The target is a pentapeptide repeat protein from Microseira wollei.

Target sequence: MLNNADLRNAQLDGVKLVIADLSNADLTHASWRKAKLMGAILRDSNLSGADLSYADLSDADLRNAKLVGAKLVGANLSAADLSGADLSGANLEGAELSDAKL

Starting nanobody binder, numbered sequentially: QVQLQESGGGLVAAGGSLRLSCAASGNISSIYSMGWYRQAPGKERELVASIMSDGSTNYADSVKGRFTISRDNAKNTVYLAMASLKPEDTAVYYCAALVLEGPRGGGGIGRASNYWGQGTQVTVSS

Predicted complex (target, then binder):
Amino acid sequence: MLNNADLRNAQLDGVKLVIADLSNADLTHASWRKAKLMGAILRDSNLSGADLSYADLSDADLRNAKLVGAKLVGANLSAADLSGADLSGANLEGAELSDAKL
Amino acid sequence: QVQLQESGGGLVAAGGSLRLSCAASGNISSIYSMGWYRQAPGKERELVASIMSDGSTNYADSVKGRFTISRDNAKNTVYLAMASLKPEDTAVYYCAALVLEGPRGGGGIGRASNYWGQGTQVTVSS
Repeated sequence: MLNNADLRNAQLDGVKLVIADLSNADLTHASWRKAKLMGAILRDSNLSGADLSYADLSDADLRNAKLVGAKLVGANLSAADLSGADLSGANLEGAELSDAKL
Repeated sequence: QVQLQESGGGLVAAGGSLRLSCAASGNISSIYSMGWYRQAPGKERELVASIMSDGSTNYADSVKGRFTISRDNAKNTVYLAMASLKPEDTAVYYCAALVLEGPRGGGGIGRASNYWGQGTQVTVSS
């Protein structure tokens, strides 16, 4: 449903999109504070400048995602797959990365 | 265990130029990326430019074509050359480093650490 979506600048704080397919989506500058994204498929998505602070991204597929300058303060990235992701300039203060693939 | 020392801010007229410097020390071999953020009054801190250890760079759209990030590996120093400055570039500019650690292929404790300089004021007068 949301693969290839254009959600630039979207206000999505607190949404529940568990295991949602967001592959290849343009999510630049979207706000996802406290979103429930457990197991979400974000492969090849563009999250540059997005605010994912305190979001639950546990088990998410973030392979090859662009996260340039993304805010991930306090985000749960446990067991997420970040292989090939671009995290240049991202803020990961307080983020949980247990068992994450980097 | 990365220390960042920035310099080069100041007051400049619109259309002018400045060059910011950020010297990194400590466990610098573990740095994933360095970059510059800025924070204007009443606004959130935003990424301006970043540079990875392989030399690849990213820029905010608002500064493309006017700002250049570069690295001097011999001095462990990152520079931001700012040209064609506008009043909207007025902000405190922060040098930042991201360190990522963890076992390849997952399985274990991954760690991320963000390091920040103290900030340097850039003020662009009209």

Every structure and effect on binding here is a computational prediction rather than a measurement.

## Variant 1

Problem: If the starting binder, the initial parent sequence, acquires S50D, which way does binding move?

Solution: Sharply downward, most likely. S50 in CDR2 rests against target S88, whereas the variant has no reliably modelled pose. The lost contact alone does not explain so large a drop.

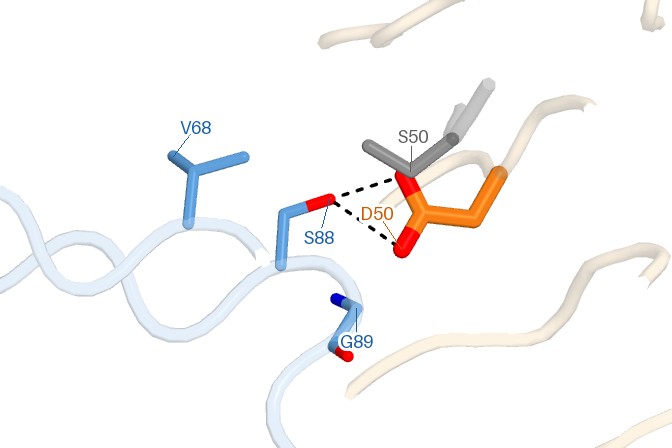
S50D near target V68, S88 and G89, with the old side chain gray, the new one orange and target residues blue. Dashes in these pictures mark polar contacts in a single prediction; only those that persist from model to model count as bonds in the text.

## Variant 2

Problem: What is the expected outcome of M52N+N58W?

Solution: Likely improved binding, making this the parent sequence. In CDR2, M52 only grazes target D86 and S88, while polar N52 hydrogen-bonds to S88. W58 keeps the contact with target V68, offering a broader nonpolar surface. Either replacement could account for the gain, which comes despite looser packing at binder Y37 and S50.

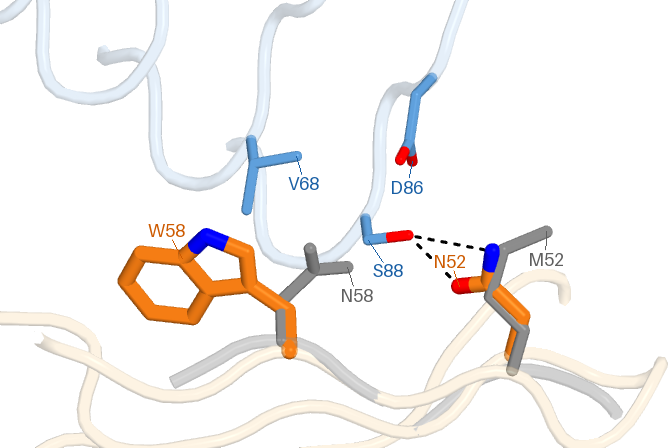
M52N+N58W near target V68, D86 and S88.

## Variant 3

Problem: Does I109G+N114H help or hurt binding?

Solution: It is predicted to hurt badly, leaving no dependable pose. In the parent's CDR3, I109 nestles against target L97 and L102, and N114 hydrogen-bonds to the backbone of target A90 and L92. Either replacement could remove an anchor.

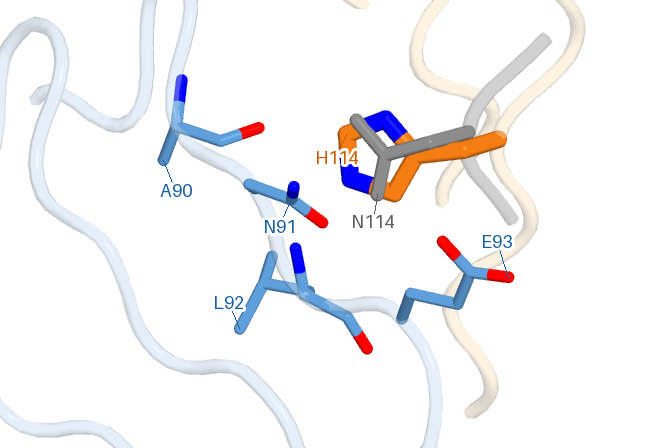
N114H beside target A90, N91, L92 and E93.

## Variant 4

Problem: Where does binding go if the parent sequence acquires S50M?

Solution: Downward, most likely. Serine only brushes target S88, while methionine presses against S88 and G89. Despite new contacts from binder Y32 and G108, I109 loses its hold on target L97, A100 and L102. The longer side chain may shift the binder at CDR3's expense.

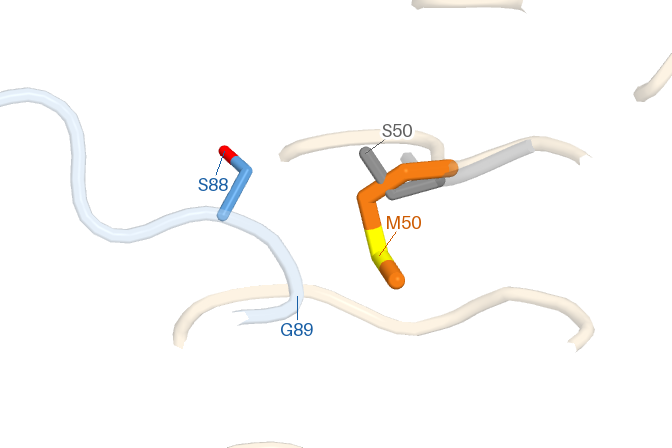
S50M beside target S88 and G89.

## Variant 5

Problem: What should be expected of N114F?

Solution: Likely much impaired binding, and no convincing pose. Phenylalanine is bulkier and cannot reproduce the hydrogen bonds from asparagine's amide to the target backbone at A90 and L92.

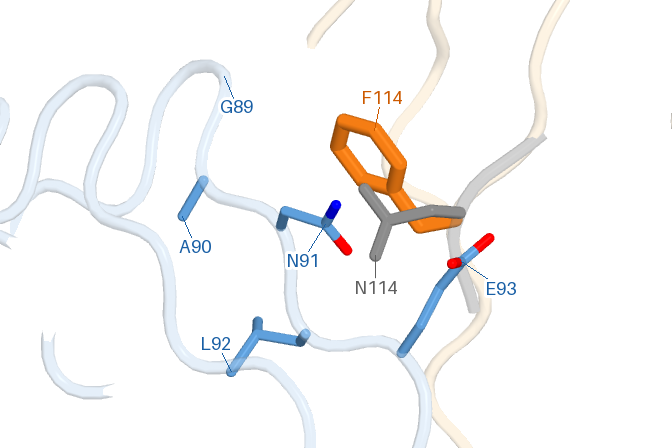
N114F, overlaid on the parent's pose, near target G89 through E93.

## Variant 6

Problem: Is binding better or worse with Y32K+R111S?

Solution: Far worse in the prediction, which yields no trustworthy pose. Y32 in CDR1 lies against target L87 and hydrogen-bonds to the backbone of A85 and L87, while R111 in CDR3 merely skims target L97. Losing the tyrosine is the likelier cause, though neither replacement is isolated.

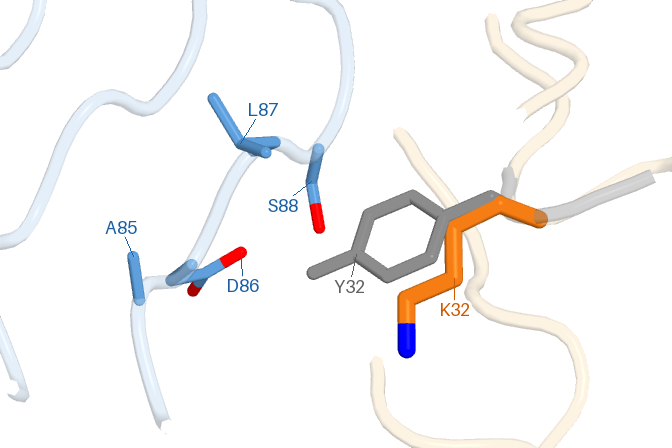
Y32K near target A85, D86, L87 and S88.

## Variant 7

Problem: Which way does Y32L+G110L move binding?

Solution: Steeply downward, most likely, with no settled pose. Leucine keeps position 32 hydrophobic but lacks tyrosine's ring and hydroxyl. G110 hardly reaches target L97, yet replacing it could also restrict how CDR3 bends.

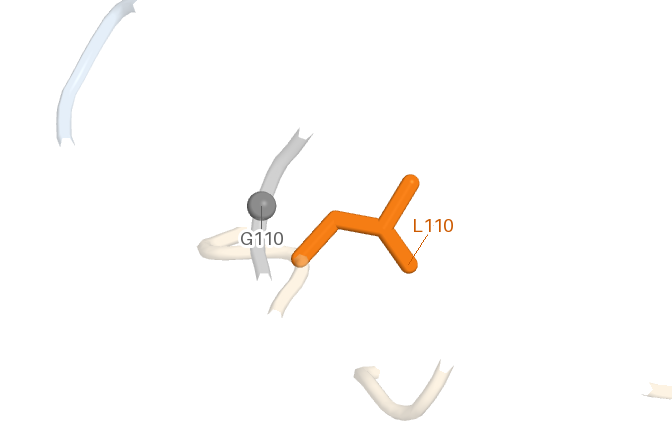
G110L, overlaid on the parent's pose, with no target residue close enough to draw.

## Variant 8

Problem: What is the expected outcome of S50D+G108Y?

Solution: Likely improved binding, so this becomes the parent sequence. D50 sits against target S88 more fully than serine does. In CDR3, a glancing glycine gives way to a tyrosine lying against target D99 and K101, and binder G107 gains a backbone hydrogen bond with target L102. Since S50D alone fares badly in the starting binder, Y108 is the plausible driver, but the parent has also changed since then.

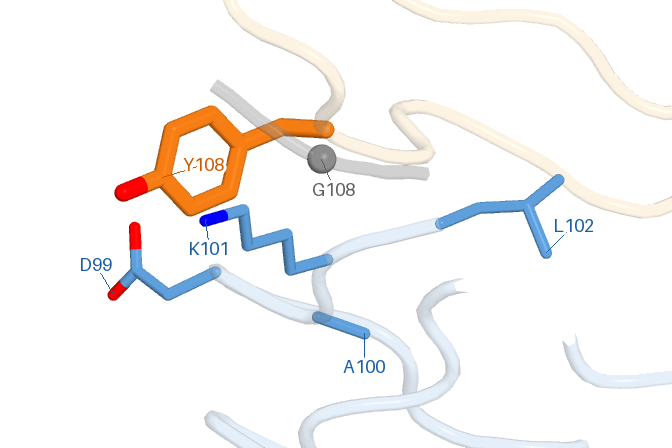
G108Y near target D99, A100, K101 and L102.

## Variant 9

Problem: With W58M+Y108M, is the binder's hold on the target stronger or weaker than the parent's?

Solution: Weaker, as modelled. M58 still meets target V68, but M108 retains only target D99 and lets go of K101. New contacts between binder D50 and target G89 do not compensate. Flat rings may cover these surfaces better, although the two replacements cannot be separated.

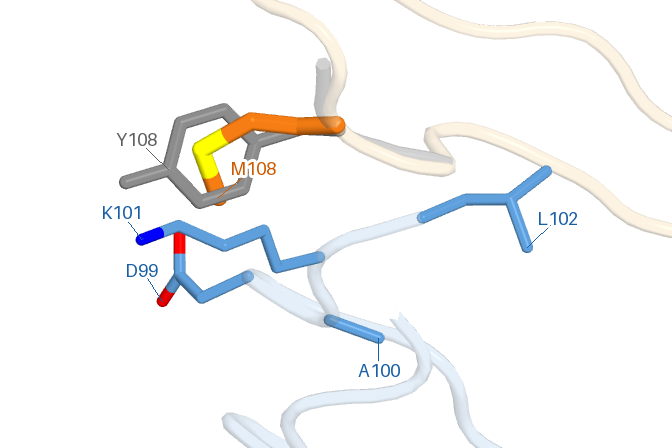
Y108M near target D99, A100, K101 and L102.

## Variant 10

Problem: If the parent sequence acquires N114H alone, where does binding go?

Solution: Far downward, most likely, with no reliable pose. N114 now hydrogen-bonds to the backbone of target A90, L92 and E93. Histidine can form hydrogen bonds too, but its ring probably cannot match the amide's geometry.

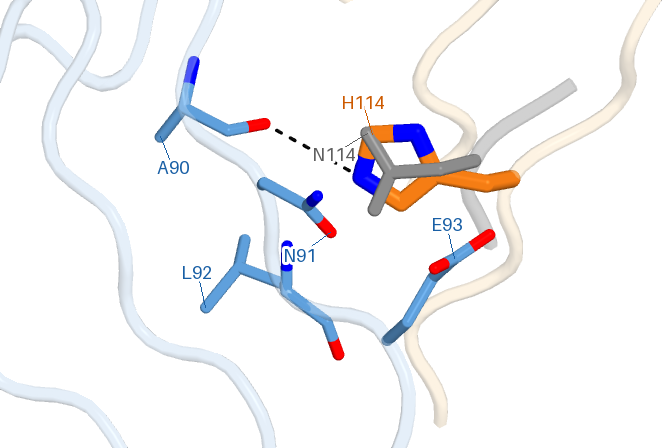
N114H beside target A90, N91, L92 and E93.

## Variant 11

Problem: What should be expected of Y108G+I109P?

Solution: Likely impaired binding. G108 makes a backbone hydrogen bond with target D99 but gives up the ring's packing. P109 only brushes D99, losing isoleucine's contacts with target L97 and L102 and its backbone bond to A100; proline has no backbone NH to donate. Binder G107 also releases target L102, suggesting that this whole stretch loosens.

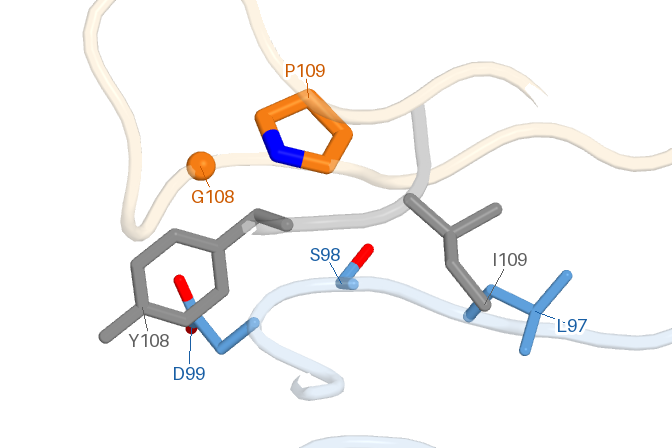
Y108G+I109P near target L97, S98 and D99, with the parent overlaid on the variant's pose.

## Variant 12

Problem: Is binding better or worse with G102M?

Solution: Better, by prediction, and this becomes the parent sequence. Binder G102 in CDR3 has no stable contact, whereas methionine reaches the target's L102, a suitable hydrophobic partner. Binder R104 also gains a salt bridge with target D99, perhaps because the loop settles differently.

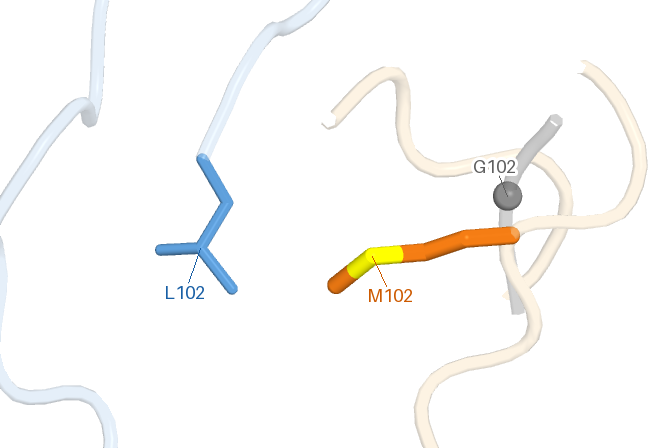
Binder G102M beside target L102.

## Variant 13

Problem: Which way does L100F+G106S move binding?

Solution: Downward, most likely. In CDR3, F100 sits more fully against target L87, L92 and L102 than leucine does. However, S106 loses glycine's faint contact with target K101, and binder R104 loses its salt bridge to target D99. Either replacement might reshape the loop enough to outweigh the added packing.

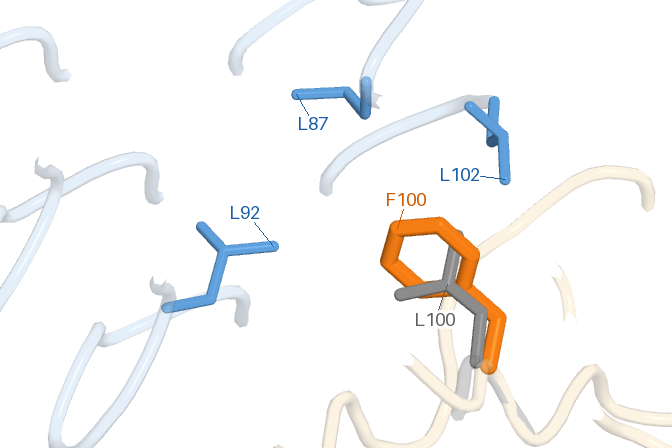
L100F near target L87, L92 and L102.

## Variant 14

Problem: What is the expected outcome of Y32V?

Solution: Likely much impaired binding, without a dependable pose. Y32 covers target L87 and S88 and hydrogen-bonds to the L87 backbone. Valine has neither the reach nor the hydroxyl, and this lone replacement points to tyrosine as an anchor.

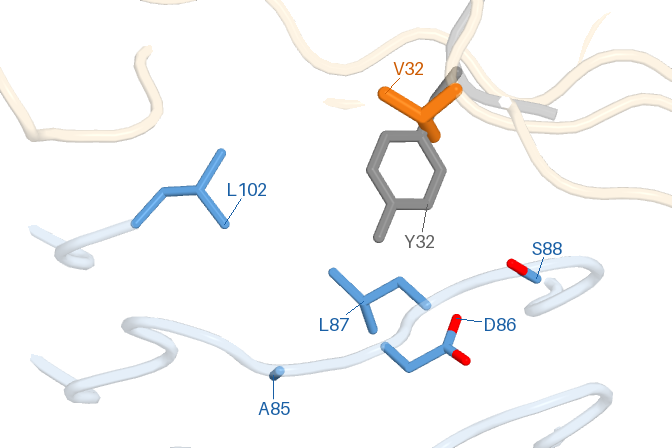
Y32V near target A85 through S88 and L102.

## Variant 15

Problem: Does the N114Y variant bind better or worse than the parent sequence?

Solution: Far worse, as modelled. Of asparagine's three backbone partners, tyrosine keeps only target L92, while resting against L92 and E93. New contacts appear, including a salt bridge from binder R45 to target E93, but binder Y32 loses target L87 and S88. The larger ring seems to displace the binder.

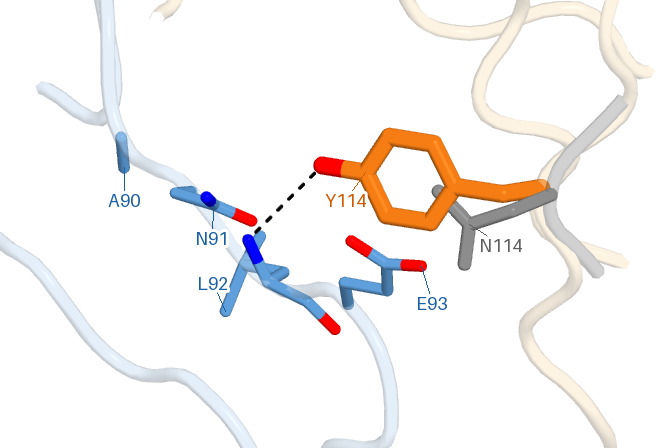
N114Y near target A90 through E93, with the parent overlaid on the variant's pose.

## Variant 16

Problem: Where does binding go with Y32P+S33N?

Solution: Sharply downward, most likely, with no convincing pose. Proline removes tyrosine's ring and hydroxyl, while asparagine replaces a small serine that touches target S88 and hydrogen-bonds to the G89 backbone. Losing Y32 may suffice, so the effect of S33N remains unknown.

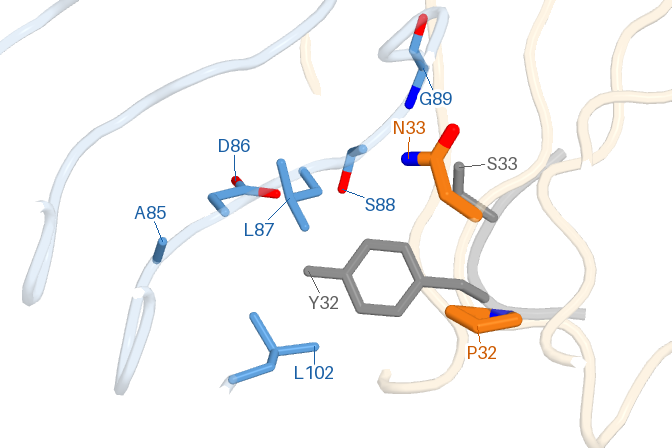
Y32P+S33N, overlaid on the parent's pose, near target A85 through G89 and L102.

## What the target wants

The best design is variant 12, carrying S50D+M52N+N58W+G102M+G108Y. It has a confidently modelled interface and is predicted to bind far better than the starting binder.

Final sequence: QVQLQESGGGLVAAGGSLRLSCAASGNISSIYSMGWYRQAPGKERELVADINSDGSTWYADSVKGRFTISRDNAKNTVYLAMASLKPEDTAVYYCAALVLEMPRGGGYIGRASNYWGQGTQVTVSS

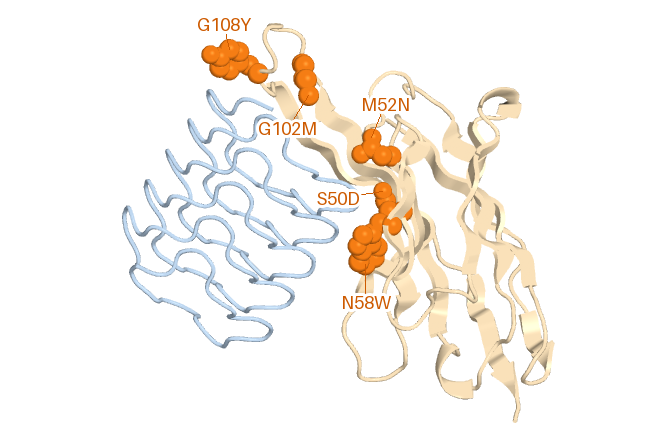
The final complex, with the target pale blue, the binder pale orange and side chains that differ from the start as orange spheres.

The predictions favor keeping two binder anchors that hydrogen-bond to exposed target backbone: tyrosine at 32, against target L87, and a compact asparagine at 114, along target A90 to E93. Every variant replacing either is predicted to bind far worse.

They also favor hydrophobic CDR3 side chains against the target's leucines, with binder I109 on L97 and L102 and binder M102 on L102. Less certainly, because these replacements come in pairs, they favor aromatic rings at binder 108 and 58, over target D99/K101 and V68 respectively, and a small polar residue at 52 facing target S88. The binder's E44 and R104 supply salt bridges to target K71 and D99, though neither is tested directly.

The predictions argue against rings at binder 114, methionine at 50 and replacements that loosen residues 107 to 109, while aspartate at 50 depends on its context. Extra local packing does not appear to pay when it costs established contacts elsewhere.